# Shaping a minibinder for rice Cyclin-P2-1

The target is Cyclin-P2-1 from rice (Oryza sativa subsp. japonica). The site spans several helices and their adjoining loops, where phenylalanines and leucines lie among charged side chains.

Target sequence: MASTELASDVYALPCGDDGTTALSTPVVVSVLASLLERHIARNERDQAAAADGEAARRARAFDSGTVLDMSLHAFLERFSRYANVSPQVYVVAYAYLDRLRRGDGVRVVSANAQRLLTTAILVASKFVEDRNYKNSYFAAVGGLTAAELSSLELDFLFLMQFRLNVSVSVFQSYCRHLEREVSYGGGYQVERCLKKALVCSGEAQAQQRQAASAAAQ

Starting binder, 72 residues: MSIFSLFSRNPEDAEYFARAFERLARDAKRKGASEEEVDQRIRSFVRYFRRDRRTSDEEAFEILRKLYDELA

Folding the sequences together gives this model.
Amino acid sequence: MASTELASDVYALPCGDDGTTALSTPVVVSVLASLLERHIARNERDQAAAADGEAARRARAFDSGTVLDMSLHAFLERFSRYANVSPQVYVVAYAYLDRLRRGDGVRVVSANAQRLLTTAILVASKFVEDRNYKNSYFAAVGGLTAAELSSLELDFLFLMQFRLNVSVSVFQSYCRHLEREVSYGGGYQVERCLKKALVCSGEAQAQQRQAASAAAQ
Amino acid sequence: MSIFSLFSRNPEDAEYFARAFERLARDAKRKGASEEEVDQRIRSFVRYFRRDRRTSDEEAFEILRKLYDELA
């Protein structure tokens, strides 16, 4: 039995360990943005499914008076560009949001997307990676105040009931889900990048990417 | 108080962690969480918040597990 499902090493895919994962960051951001846009549109049409109880109360903390002033793709890309968020973190953040949707009826909508996504990515980053930026820096990347993000961090942890582990098999299942979404609904560029990442293997490619990733760190 | 200073050398962090852990414990007891679920939550708390390596993750878990058991 895996005693913990923690640390970034657990979430590295067999095809390349770190920088050579099957899902590169640009591809993950594009696919996730497309998926979330569809989820938001569906959730806003489906108003009859309002959650009730404690989870609904905790989820209301993520409601804001404003919606994003940029595309979801541009917003998510900010975390990769400015906070060095890896593709594994995006996948884990998505897994958290999917768990909240399935288990507690907490759905991403325009009114909560900024706060929910920023917080989910922060929590996934802190739980999965050894490097963590201060909340104030992460808040700036997500367009939130430091105080706001620190409060949302706690609200998110309790909303998740501290169930932050994502097993390797579950992580891989989400990766396959994202691959499928590229194949059926993605643009040709996104699909090509995912297919290249999935075919990518061999020790030379992994060694080159590992060396480049370490140097960039 | 002093046990949460083992998680970070920043005193403001220790206060934050103490409040977060008290809230975790109260929530788990109120919901009647199983022993396995309590252990999982405390391990996640340790993994998420502990950045100071003066203790191991397992040592921090044991300390917090004892604290949890002593709370009403």

All structures here are computed, and every verdict on binding comes from a prediction, not a measurement. Each variant is built from and compared with the working design, the best one so far. Mutations always refer to the binder.

## Helices 2 and 3 and the following loop

What happens with R23Y in helix 2 and Y48H in helix 3? Predicted binding stays about the same, so the working design stands. Binder Tyr23 still meets target Phe158 and trades a salt bridge to Asp155 for a hydrogen bond to Glu54. The smaller His48 keeps the hydrogen bond to target Glu153 but loses Phe127 and Leu164. The binder also shifts, and gains may offset losses.

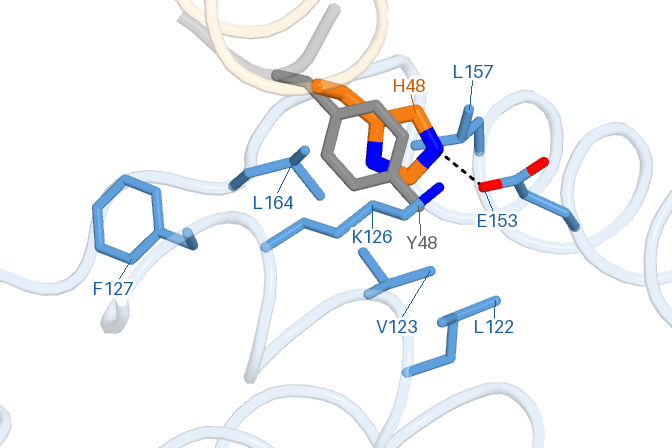
Y48H near target Lys126, Phe127, Glu153 and Leu157, with the old side chain gray, the new one orange and target residues blue. Only one of the repeated predictions is pictured each time, with dashes for its possible hydrogen bonds; a bond that most other predictions lack is treated as absent in the text.

How do R30N in helix 2 and Q40W in helix 3 fare? They make a poorer predicted binder and are dropped. Binder Asn30 loses the salt bridge to target Glu54. Trp40 lies against the target's Gln161, Phe162 and Arg163 but lacks glutamine's hydrogen bond to the Phe162 backbone. Binder Glu37 also loses its salt bridge to target Arg163, so the added bulk may not repay the lost polar contacts.

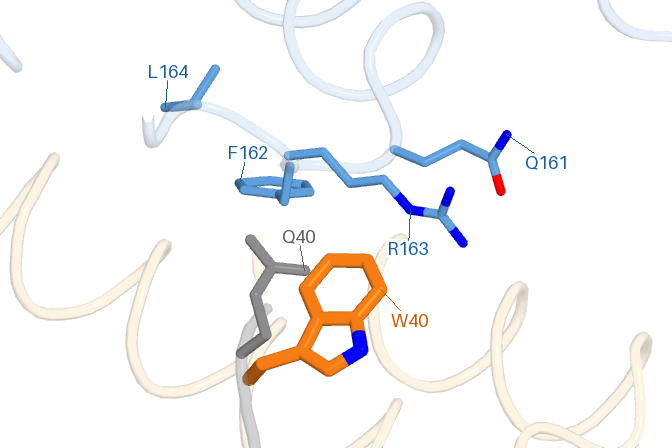
Q40W beside target Gln161, Phe162 and Arg163.

What if helix 2 takes both R23Y and R30W? This variant is a poorer predicted binder and is set aside. Binder Tyr23 stays against target Phe158, while Trp30 only grazes target Glu54. Neutral rings cannot replace the arginines' salt bridges to target Asp155 and Glu54, which may explain the decline.

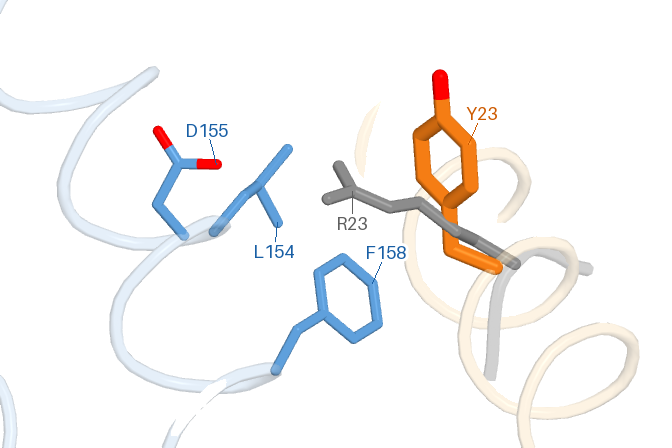
R23Y near target Leu154, Asp155 and Phe158.

Does Y16V in helix 2 make a difference? The result is a comparable predicted binder, and Tyr16 stays. The tyrosine touches target Leu154 and hydrogen-bonds to Glu153 and the Ser150 backbone, whereas the short valine makes no lasting contact. Those interactions appear dispensable, though new contacts elsewhere may compensate.

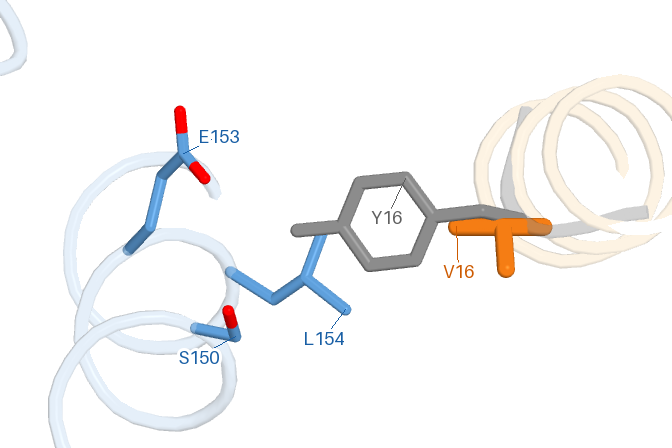
Y16V with target Ser150, Glu153 and Leu154.

What comes of R47H in helix 3 with F49Y in the following loop? A poorer predicted binder results, and the pair is not kept. Binder His47 preserves arginine's contacts with target Phe127 but loses Leu6. The ring at binder position 49 moves from target Leu157 to Phe162. Binder Tyr16 and Gln40 also give up hydrogen bonds, so the cost may be spread across the interface.

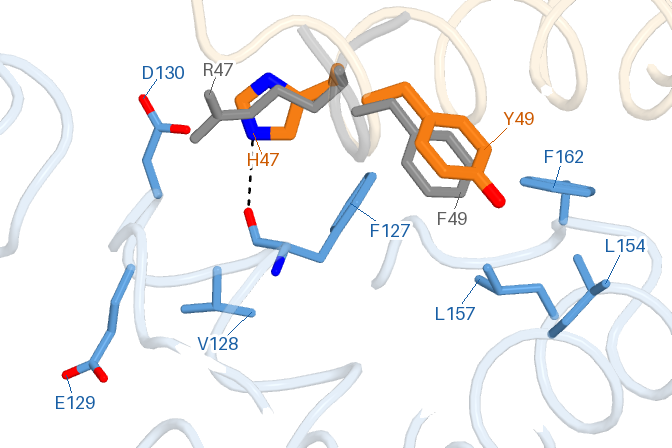
R47H and F49Y with target Phe127, Leu157 and Phe162.

Where do R23E and Q40L lead? Predicted binding is roughly unchanged, and neither is adopted. Binder Glu23 forms a salt bridge with target Arg58, but loses the one to Asp155 and sits near the negative Glu54. Leu40 touches target Ser3 and Arg163, yet its side chain cannot hydrogen-bond to the Phe162 backbone. The charge reversal seems to exchange one mix of attraction and repulsion for another.

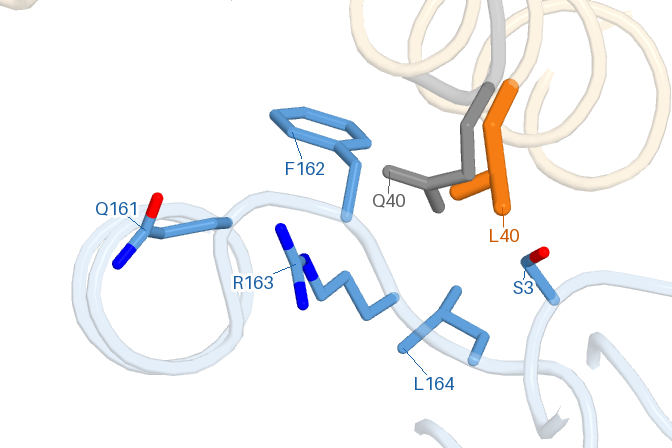
Q40L near target Ser3, Phe162 and Arg163.

What does Q40V do alone? It gives a similar predicted binder, leaving the working design in place. Valine loses the hydrogen bond to target Phe162 and only brushes Arg163, which suggests that glutamine's bond is not essential.

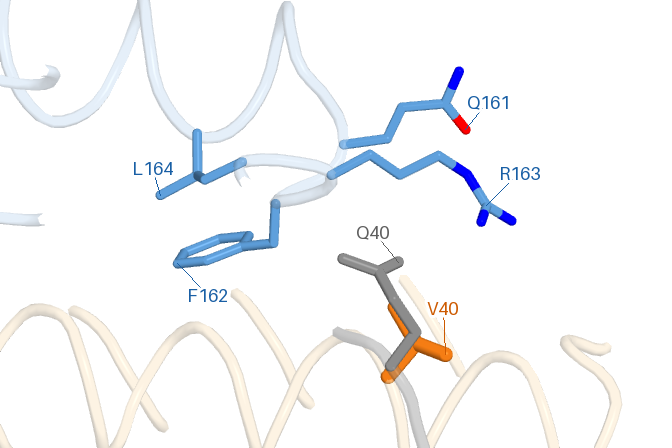
Q40V beside target Gln161, Phe162 and Arg163.

And F49L in the loop? Predicted binding holds about level, so Phe49 remains. The smaller leucine loses touch with target Leu157, while binder Phe17 and Ala20 gain contact with target Leu154. Nonpolar contact along helix 2 may make up the difference.

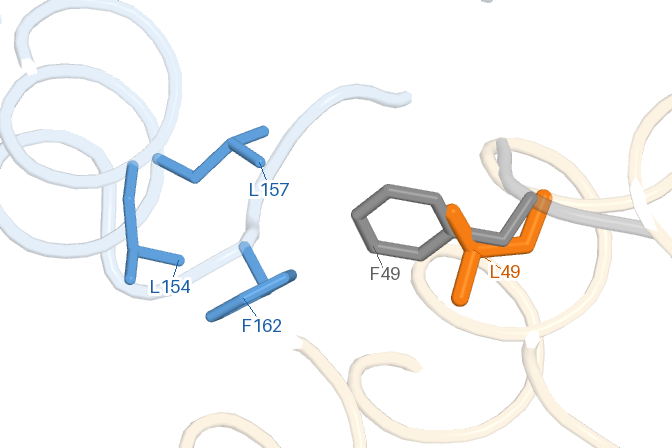
F49L with target Leu154, Leu157 and Phe162.

## Helices 3 and 4

What follows when R47H is paired with D57E in helix 4? This is a better predicted binder, and it becomes the working design. Binder His47 rests against target Phe127 and hydrogen-bonds to its backbone, as arginine does, but no longer reaches Leu6. Neither aspartate nor glutamate at binder position 57 has a stable target contact. The contacts do not explain the gain, and neither mutation can take the credit alone.

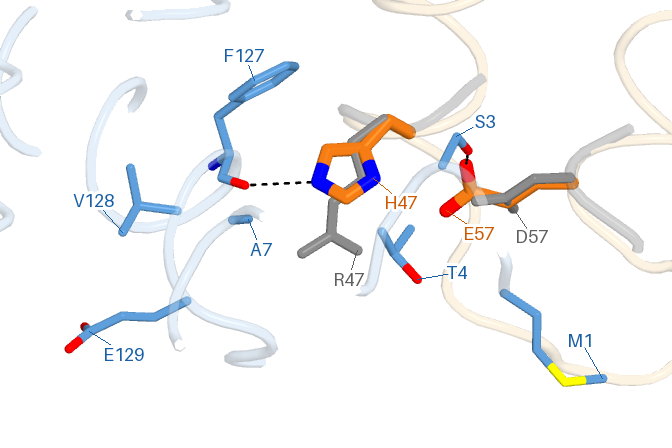
R47H and D57E with target Thr4, Phe127 and Glu129.

How does the design respond to Q40F and H47T? It becomes a poorer predicted binder, so both are discarded. Binder Phe40 lies against target Phe162 and Arg163 without the backbone hydrogen bond, and Thr47 loses the bond to target Phe127, scarcely reaching that residue. Binder Arg41 and Phe45 also lose contact with target Phe162. As with Q40W, a large ring may unsettle its neighbours, though the short threonine could equally be responsible.

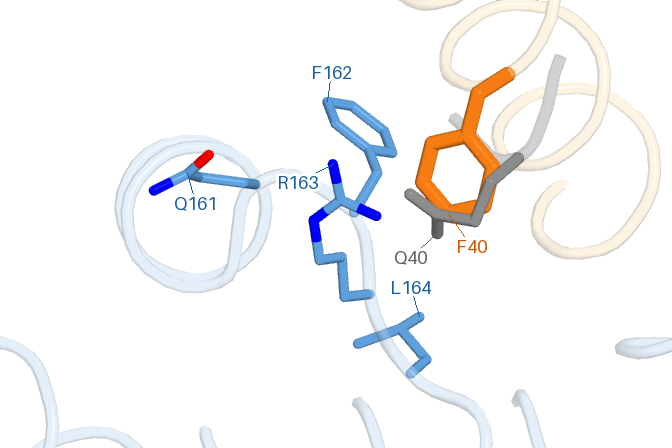
Q40F near target Gln161, Phe162 and Arg163.

## Around target Phe158 and Phe162

What is the effect of A20I in helix 2? The variant is a better predicted binder and is carried forward. Alanine hardly reaches target Leu154 and Phe158, whereas isoleucine settles against both. Covering this hydrophobic patch probably supplies the gain, which comes even though binder Tyr16 loses its hydrogen bonds.

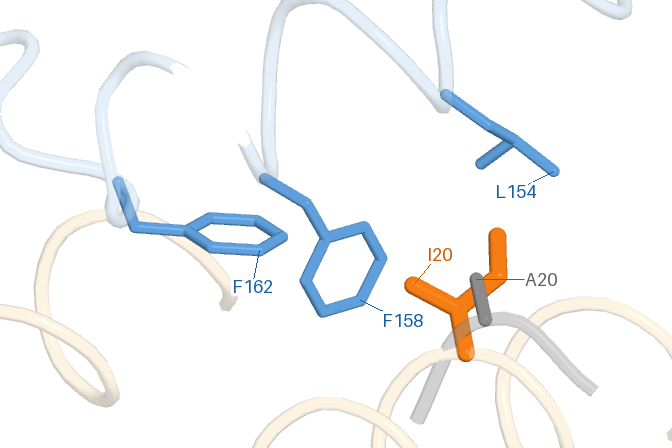
A20I with target Leu154, Phe158 and Phe162.

What about L24V in helix 2 together with S44L in helix 3? They yield a far poorer predicted binder and are rejected. Binder Val24 keeps target Phe162 but loses Phe158. Leu44 touches target Phe127, Phe162 and Leu164, but lacks serine's hydrogen bond to the Phe162 backbone. Binder Ile20 and Arg23 also come away from target Phe158. A bulky leucine may wedge the surfaces apart while the shorter valine leaves a gap, but their effects cannot be separated.

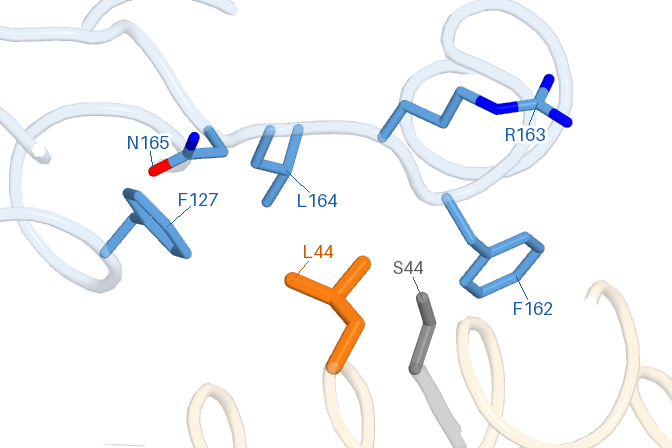
S44L among target Phe127, Phe162 and Leu164.

Does Q40D change the picture? Predicted binding is much the same, and Gln40 is retained. Aspartate loses the backbone hydrogen bond and only skims target Phe162, forming no salt bridge with nearby Arg163. Like Q40V, this suggests that the position tolerates smaller side chains.

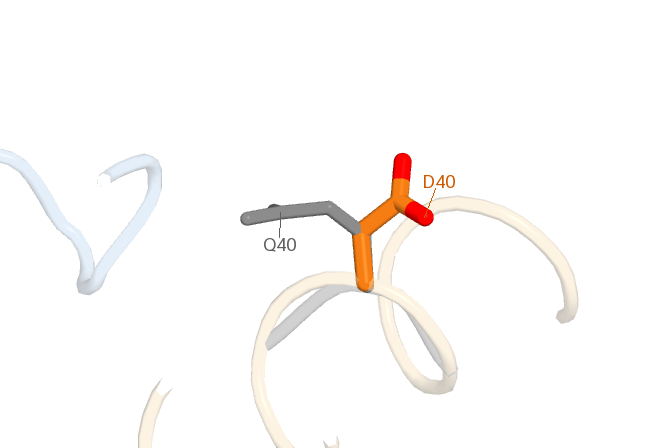
Q40D, with the old binder laid onto the new pose and no target residue near enough to draw.

## The loop after helix 3

What do the loop mutations R51H and T55V bring? They give a slightly better predicted binder, and both are kept. Binder Arg51 sits near the like-charged target Lys126 in the working design, whereas His51 meets target Asn132. Binder position 55 has no persistent target contact before or after. Binder Arg50 gains hydrogen bonds to the backbone of target Lys126 and Glu129, while Arg53 loses its salt bridge to target Asp130. Reduced repulsion and rearranged loop contacts may account for the small gain.

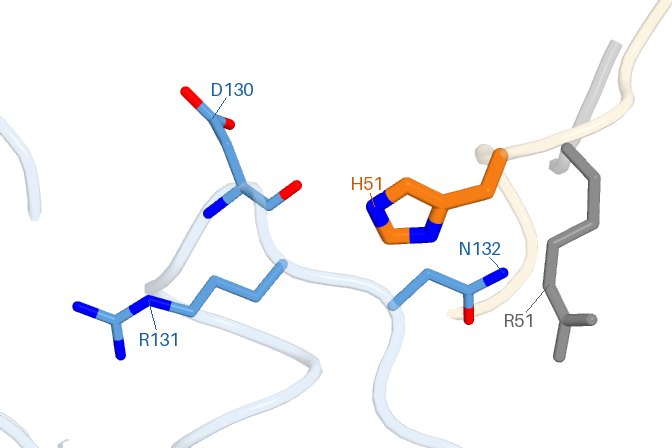
R51H near target Asp130, Arg131 and Asn132, with the old binder laid onto the new pose.

## The whole interface

The best design overall carries A20I, R47H, R51H, T55V and D57E. It is a far better predicted binder than the start, and its interface is modelled with confidence.

Final sequence: MSIFSLFSRNPEDAEYFARIFERLARDAKRKGASEEEVDQRIRSFVHYFRHDRRVSEEEAFEILRKLYDELA

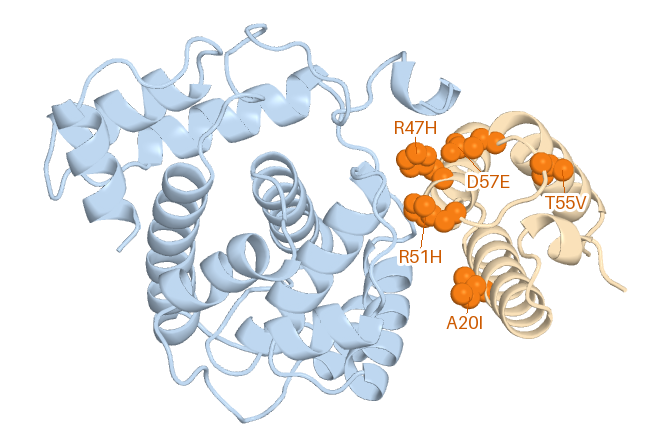
The final complex, with the target pale blue, the binder pale orange and side chains that differ from the start as orange spheres.

The predictions favor a hydrophobic centre, with binder Ile20, Leu24 and Phe45 covering target Leu154, Phe158 and Phe162. The larger nonpolar side chain at position 20 is the only gain traced to a single mutation. Alongside, the small Ser44 and polar His47 hydrogen-bond to the target backbone at Phe162 and Phe127. Binder Tyr48 lies between target helices and bonds to Glu153, although histidine is tolerated there in combination with R23Y.

At the rim, the favored design pairs binder Asp27 with target Arg58, binder Arg30 and Lys31 with target Glu54, binder Glu37 with target Arg163, and binder Arg50 with target Asp130. Binder positions 16, 40 and 49 accept smaller side chains with little predicted change. The predictions argue against replacing Arg30, putting a large aromatic at position 40 or threonine at 47, combining F49Y with R47H and, above all, shrinking Leu24 while enlarging Ser44. Each of these cautions rests on paired mutations.